# A nanobody against the strand and loops of a sugar epimerase

A glutamate sat just ahead of a short strand on the target, dTDP-4-dehydrorhamnose 3,5-epimerase from Actinomycetes. In the starting model, the CDR3 loop of a 122-residue nanobody met it with a salt bridge and hydrogen bonds while pairing with the strand, and CDR1 and CDR2 covered the neighbouring loops. Every structure and outcome in this ranked series of mutants was computed, and none was measured.

Target sequence: MDSLTIEGAYVFTPRVHGDERGSFHEWFHQDVQQKTGHTFGLAQANCSVSSRGVLRGVHFADVPPGQAKYVTCVRGAIMDVIVDLRVGSPTFGRHEAVRLDPDNRRCLFIAEGLGHAFLALTDDTMVIYLCSEPYTPQREHGVHPLDPELGIAWPSDMEFVISAKDAASPSLAEARESGLLPGYRECLDFYARP

Starting nanobody: EVQLVESGGGLVQPGGSLRLSCAASGFKFMFGFMSWVRQAPGKGLEWIGRIDYKGKTKYNPSLESLVTISRDNSKNTLYLQMNSLRAEDTATYYCARGLVRVEGGPSGFDYWGQGTTVTVSS

Modelled complex:
Amino acid sequence: MDSLTIEGAYVFTPRVHGDERGSFHEWFHQDVQQKTGHTFGLAQANCSVSSRGVLRGVHFADVPPGQAKYVTCVRGAIMDVIVDLRVGSPTFGRHEAVRLDPDNRRCLFIAEGLGHAFLALTDDTMVIYLCSEPYTPQREHGVHPLDPELGIAWPSDMEFVISAKDAASPSLAEARESGLLPGYRECLDFYARP
Amino acid sequence: EVQLVESGGGLVQPGGSLRLSCAASGFKFMFGFMSWVRQAPGKGLEWIGRIDYKGKTKYNPSLESLVTISRDNSKNTLYLQMNSLRAEDTATYYCARGLVRVEGGPSGFDYWGQGTTVTVSS
């Protein structure tokens, strides 16, 4: 397990076992809680299939309870991006990009209060992710993934396809000014709960 | 409603300089990729270049020594600076939005301005 510079985001590179029949790896294990120091209860599992250029995010949820995610790409490839949206965080407004694909088999843990986005790098890109809370649209929000203040360096050799909802998302500055973003202190208090 | 309105065209002498503006409204300009395209009389469209949401530019290689694209997100305005103008730069100049498609919308450049005419003549 590797920590990213944003606290609460972790990359897991599973051990892969292969022979003439194919390969096997454990992509999720309950030890994630001990390794990250975050409680993670599975409430919902999602699968998306996206064409090349589909850009989803930046999504986050109100904390408490937030929505932690555990993300892997099982077909194709994505540029997965975590954004620190916790107001008061020493890394507020920072982002980190991680490539996820079936060859590297990386998995990404994303704590409550962090923003999540990804760009499908191929057609028929399949992403599976586990969520700590069920879909709750009234608590789920977005920041526009092309906000220049975020400065995310998406590949520009393709046309991006964005949902109407994501396209209508505010800038980081607008979301902060309107009080939409989670508080860093509230996130830390939430993570500390027994 | 998305609107793009170019201005700053006119008559300029060969070797002169001109800055075109494109006022944008009806969308979040700061998130957009913006392009300049021109059409000389009786000719097809020629892509000049674009600027992305981070301010990074890409130019038509045949024009890149002559042009600079910039943006001012506080004014929702795209600019085209042209230098060392020649008679062959006489054209109608358009700004256009593209490279970001909202689900269900058209691909390519989805909105264009009306154009502003530049005439390079002595």

Numbering runs sequentially along each chain, without an antibody scheme. Each mutant was made from, and compared with, the best design so far, called the parent.

## The strand and the nearby helix

Changing binder Glu103 to Asp made for a far worse predicted binder. In CDR3, Glu103 had formed a backbone-to-backbone hydrogen bond with target Ile162 and rested against Ser163. Aspartate keeps the charge on a shorter arm, but the mutant could not be placed reliably, so its contacts offered no explanation.

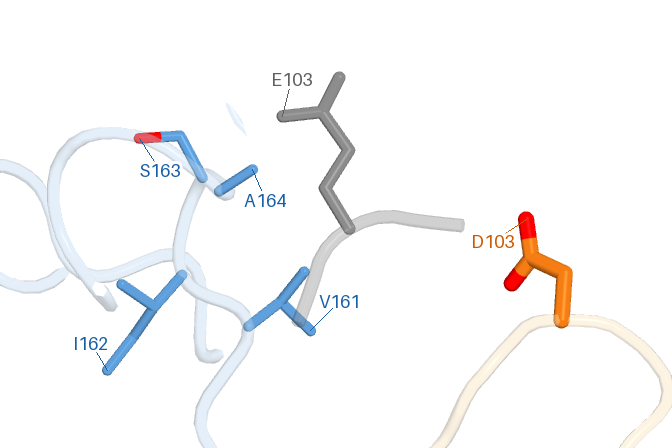
Glu103 to Asp, overlaid on the parent's pose near target Ile162 and Ser163, with the old side chain gray, the new one orange and target residues blue. In every panel, a dashed line is a polar contact in that particular model; some don't hold up in repeat predictions, and the text doesn't count them.

Lys28 to Arg, in the binder's CDR1, left the predicted hold tighter. Both residues formed a salt bridge with Glu174 on a target helix. Arginine's longer reach and broad charged group may have met that carboxylate more comfortably. This mutant became the parent.

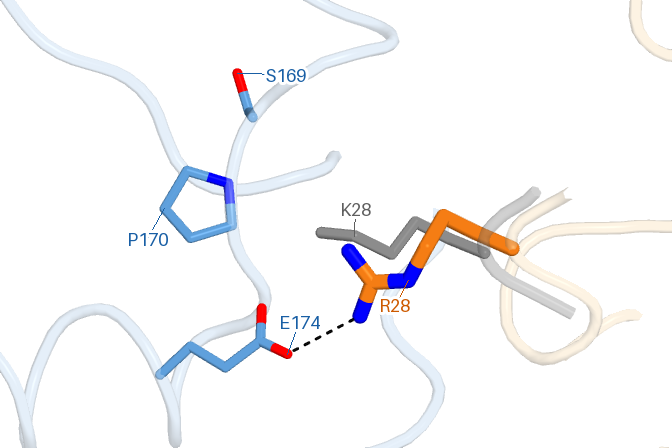
Lys28 to Arg beside target Ser169, Pro170 and Glu174.

## The loop patch and the target's glutamates

With binder Phe31 to Trp and Val102 to Thr together, the modelled hold was far looser than the parent's. Phe31 had covered a patch of target His144, Leu146, Asp147, Pro148 and Ser171, while Val102 touched target Ala164. No dependable pose emerged, and either the larger ring or the added hydroxyl could have been responsible.

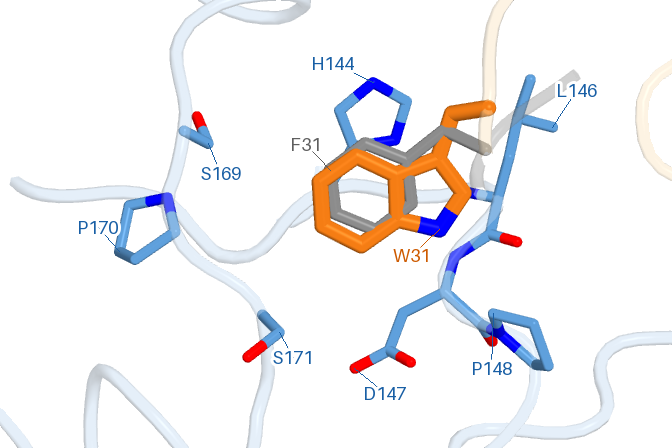
Phe31 to Trp among target His144, Leu146, Asp147, Pro148 and Ser171.

Binder Arg101 to Ser gave a much poorer predicted binder. This CDR3 arginine had lain along target Glu159 and Val161, formed a salt bridge with the former, and paired its backbone with target Phe160 and Ile162. Serine offers neither the charge nor the long packing surface, which may be why no convincing complex formed.

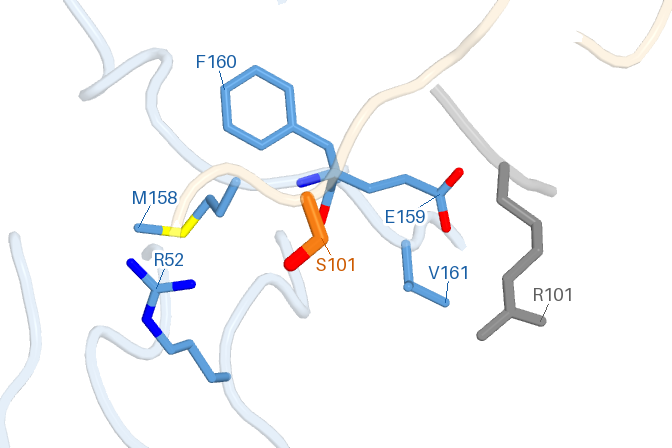
Arg101 to Ser, overlaid on the parent's pose near target Glu159, Phe160 and Val161.

Arg101 to Asn, at the same binder position, left the computed hold far looser, with the docking again uncertain. Asparagine can donate hydrogen bonds, but polarity alone apparently could not replace a long, positive side chain beside target Glu159.

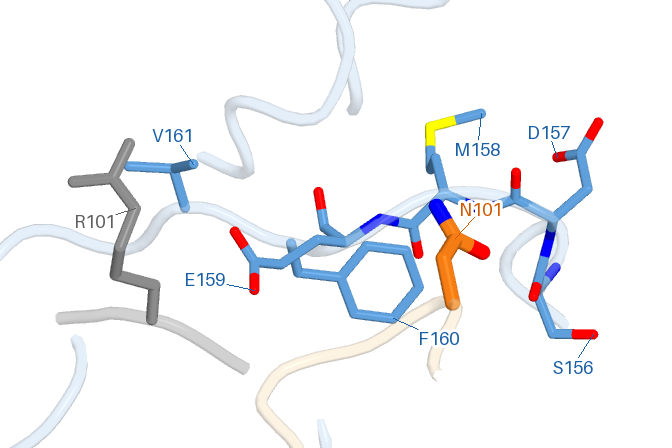
Arg101 to Asn, overlaid on the parent's pose near target Met158, Glu159 and Val161.

Judged against the parent, the binder's Arg28 to Ser mutant had a much weaker predicted grip and no trustworthy placement. Lysine and arginine had both paired with target Glu174, so losing that salt bridge was the likely cost.

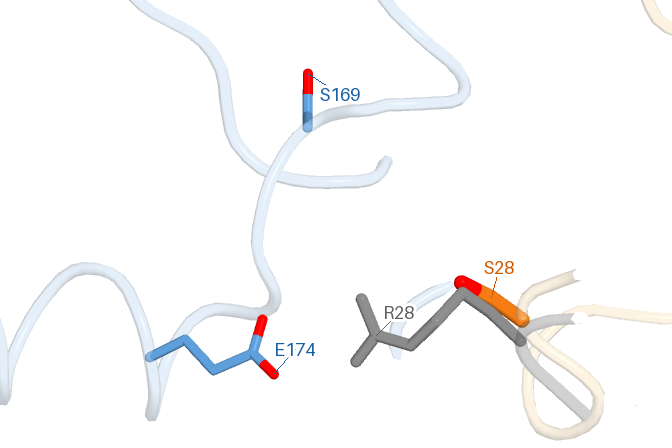
Arg28 to Ser with target Ser169 and Glu174.

Ser107 to Tyr, in CDR3, made for a far worse binder in the model. The serine had hydrogen-bonded to target Glu159. Tyrosine carries its hydroxyl much farther out on a bulky ring, which plausibly did not fit, though there was no reliable pose to confirm this.

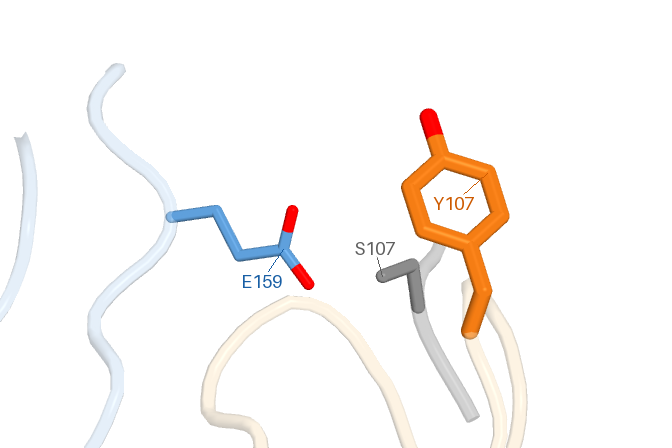
Ser107 to Tyr with target Glu159.

Pairing binder Tyr53 to Leu with Arg101 to Val left the expected hold far looser and the complex unresolved. In CDR2, Tyr53 had leaned on target Leu146 and hydrogen-bonded to the backbone of Ile152 and Trp154. Leucine lacks its hydroxyl, and valine cannot form a salt bridge with target Glu159, so either loss could have mattered.

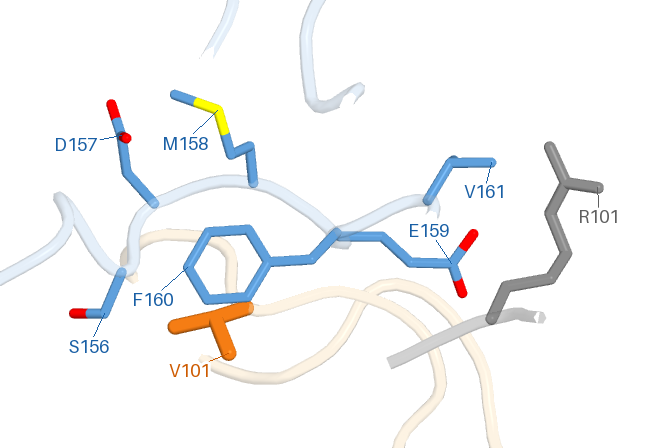
Arg101 to Val, overlaid on the parent's pose near target Glu159, Phe160 and Val161.

## The surfaces flanking the strand

With binder Val102 to Tyr, the predicted hold was looser than the parent's. Valine had touched target Ala164, whereas tyrosine lay against Ile162 and Ala167. The ring found a place, but a compact side chain seemed better suited to this corner between strand and helix.

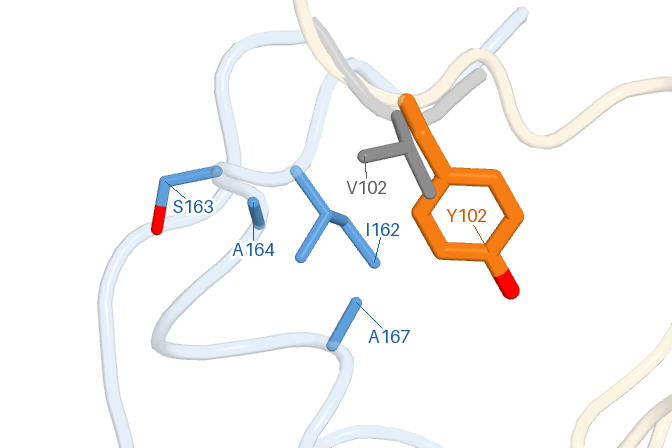
Val102 to Tyr near target Ile162, Ala164 and Ala167.

Phe33 to Arg, in CDR1, produced a far worse predicted binder. Phenylalanine had packed against target Ser156 and Phe160, while arginine hydrogen-bonded to the backbone of Ser156 and Met158. Binder Arg50 and Lys58 also gained salt bridges to target Asp157, and binder Leu99 settled against target Glu159. These gains apparently did not repay the lost aromatic packing, perhaps because polar groups must give up favorable contacts with water to pair.

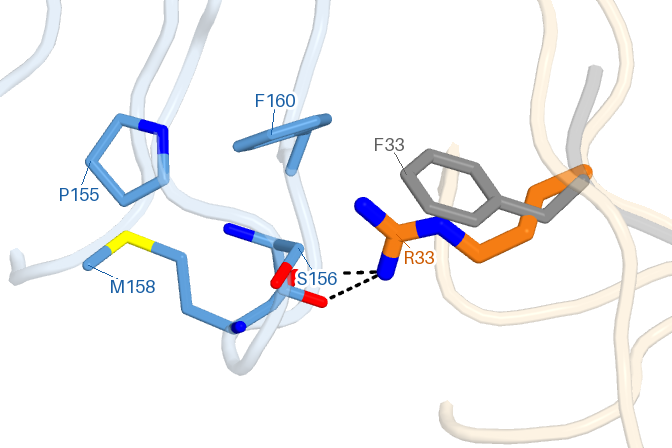
Phe33 to Arg near target Ser156, Met158 and Phe160.

## Along CDR1

Binder Met30 to Asn with Arg101 to Ile left the modelled hold far looser, without a credible pose. Met30 had provided a nonpolar surface for target Pro148, and Arg101 a charge for target Glu159. The earlier single edits at 101 suggested that losing arginine could suffice, leaving the effect of Asn30 unknown.

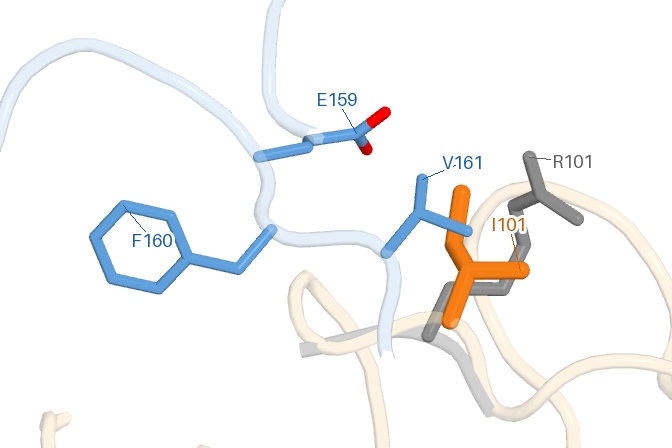
Arg101 to Ile beside target Glu159, Phe160 and Val161.

Compared with the parent, the binder's Arg28 to Asn mutant was predicted to hold far more loosely, and its position on the target was uncertain. Like serine, asparagine is neutral and shorter than arginine, which again pointed to the salt bridge with target Glu174.

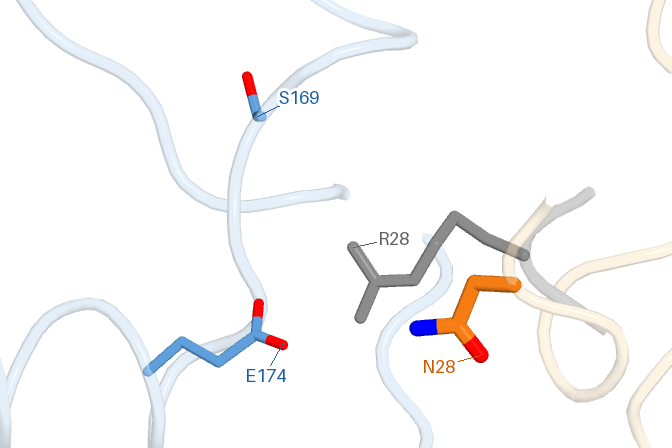
Arg28 to Asn with target Ser169 and Glu174.

Gly32 to Ser, in CDR1, made for a better predicted binder and was carried forward. Neither residue touched the target consistently, so direct contacts did not explain the gain. Serine allows less backbone freedom than glycine and may have steadied the loop between binder Phe31 and Phe33.

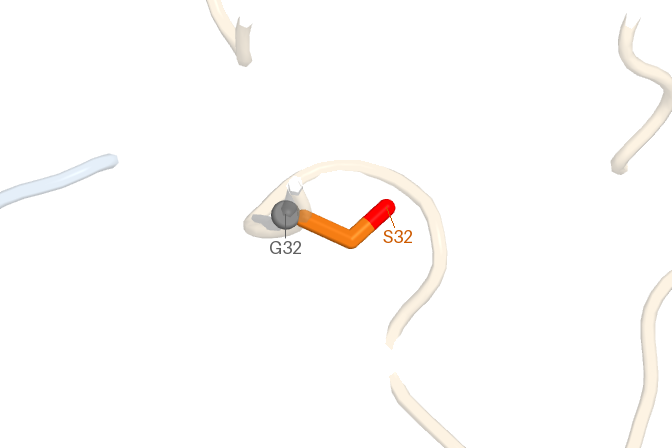
Gly32 to Ser, with no target residue close enough to be drawn.

## Around target Leu146 and Ile162

Binder Tyr53 to Val with Val102 to His left the computed hold far looser. Val53 still touched target Leu146, but lost the parent's packing against Trp154 and its hydrogen bonds to the Ile152 and Trp154 backbone. His102 reached only target Ala167, where this parent's valine had also met Ala164. Elsewhere, binder Phe31, Phe33 and Lys54 parted from target Leu146, Ser156 and Ala153, respectively. The interface seemed to loosen broadly, and neither edit could be singled out.

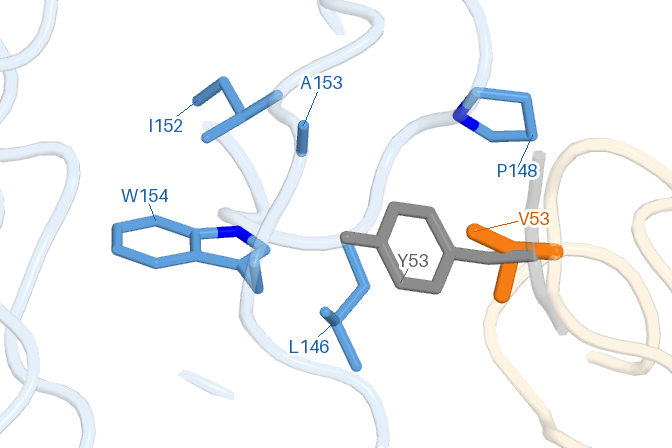
Tyr53 to Val near target Leu146, Ile152 and Trp154.

With binder Phe31 to Tyr, the predicted grip was much weaker than the parent's. The ring kept most of its patch but lost target Ser171. Binder Asp52 gained a hydrogen bond to target Ser156, while binder Lys54 and Val100 lost touch with target Gly151 and Ile162, respectively. Accommodating the hydroxyl may have shifted the neighbouring loops.

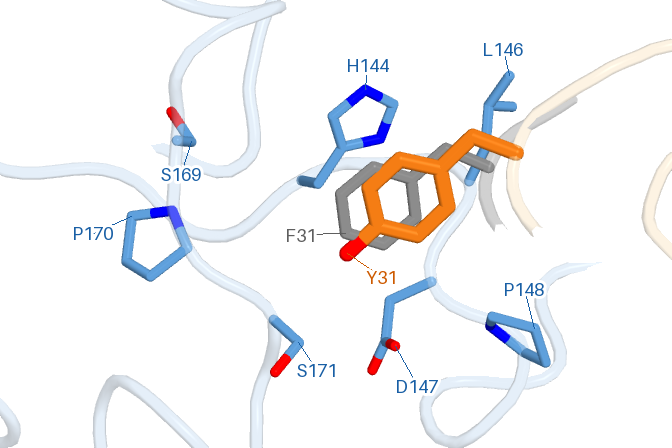
Phe31 to Tyr among target His144, Leu146, Asp147, Pro148 and Ser171.

Binder Phe29 to Ile with Glu103 to Asp made for a worse predicted binder. Position 29 had no lasting target contact either way. Asp103 kept the backbone bond to target Ile162 and the contact with Ser163, and also touched Ala164 and hydrogen-bonded to its backbone. However, binder Phe33 and Arg50 lost contacts with target Ser156, as did binder Lys54 with target Gly151. Aspartate could therefore pair with the strand in this background, and the cost could have come from either edit.

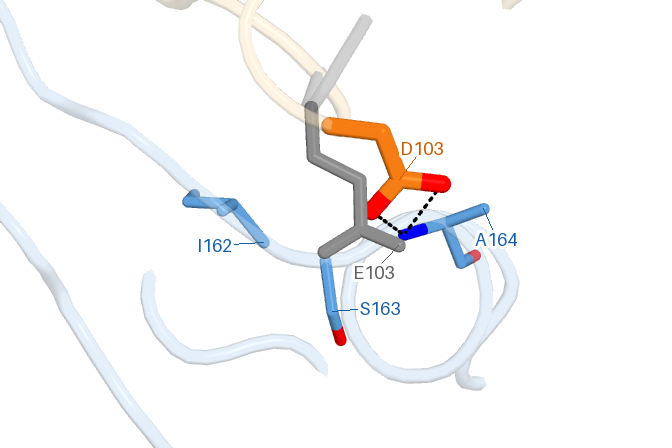
Glu103 to Asp beside target Ile162, Ser163 and Ala164.

Binder Phe31 to Tyr with Met34 to Ile left the expected hold far looser. Tyr31 hydrogen-bonded to target Asp147 but again lost Ser171, while neither residue at 34 steadily met the target. Binder Leu99 gained contact with target Glu159, but binder Tyr53 lost its bond to the target's Trp154 backbone, and binder Lys54 left target Gly151 and Ala153. As with Tyr31 alone, the extra hydroxyl came with losses elsewhere.

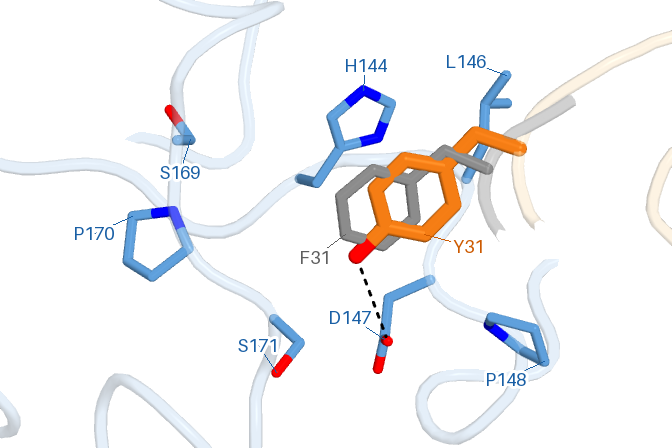
Phe31 to Tyr near target His144, Asp147, Pro148 and Ser171.

## The CDR2 edge and the CDR3 loop

Judged against the parent, the mutant with binder Lys54 to Arg and Pro106 to Ser had a firmer predicted hold, and both edits were kept. Lys54 had rested on target Gly151, Ile152 and Ala153, and arginine retained Gly151 and Ala153. Position 106 made no steady contact before or after, while binder Arg50 gained another hydrogen bond to target Ser156. A small adjustment of the loops may have helped, but the contacts did not show which edit mattered.

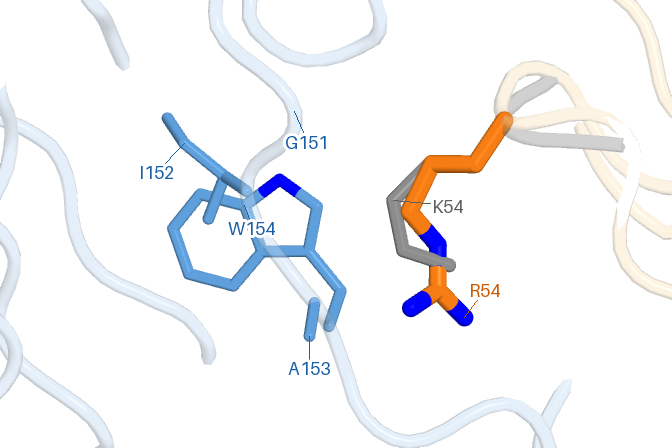
Lys54 to Arg beside target Gly151, Ile152 and Ala153.

## The whole interface

The best design combined Lys28 to Arg, Gly32 to Ser, Lys54 to Arg and Pro106 to Ser. It was predicted to be a far better binder than the start, with a confidently modelled interface.

Final nanobody: EVQLVESGGGLVQPGGSLRLSCAASGFRFMFSFMSWVRQAPGKGLEWIGRIDYRGKTKYNPSLESLVTISRDNSKNTLYLQMNSLRAEDTATYYCARGLVRVEGGSSGFDYWGQGTTVTVSS

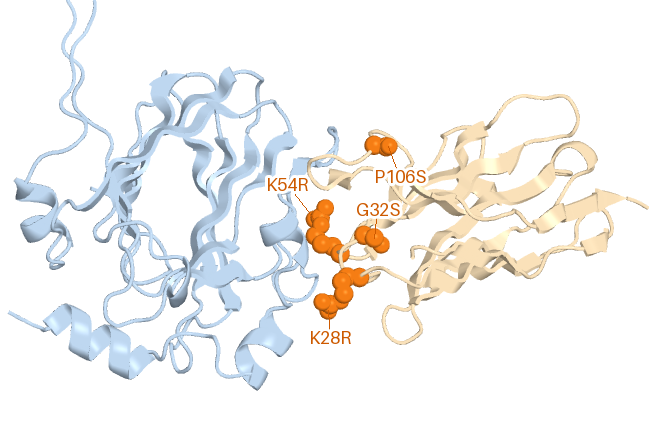
The whole final complex, with the target pale blue, the binder pale orange and the side chains that differ from the start as orange spheres.

The predictions favored a binder whose CDR3 backbone paired with target Phe160 and Ile162 through positions 99, 101 and 103, and whose positive charges met the target's glutamates: Arg101 for Glu159 and Arg28 for Glu174. Along CDR3, they preferred compact valine at 102, glutamate at 103 and small, polar serine at 107. Against the target's loops, they favored phenylalanines at binder positions 31 and 33 and, on the evidence of paired edits only, a hydrogen-bonding tyrosine at 53. Serine was preferred to glycine at 32, and Arg54 and Ser106 were supported as a pair.

The changes to avoid, by these predictions, were shorter neutral residues at binder positions 28 and 101, bulky rings at 102 and 107, a hydroxyl on the ring at 31, and arginine at 33. New polar contacts did not rescue mutants that gave up the existing packing.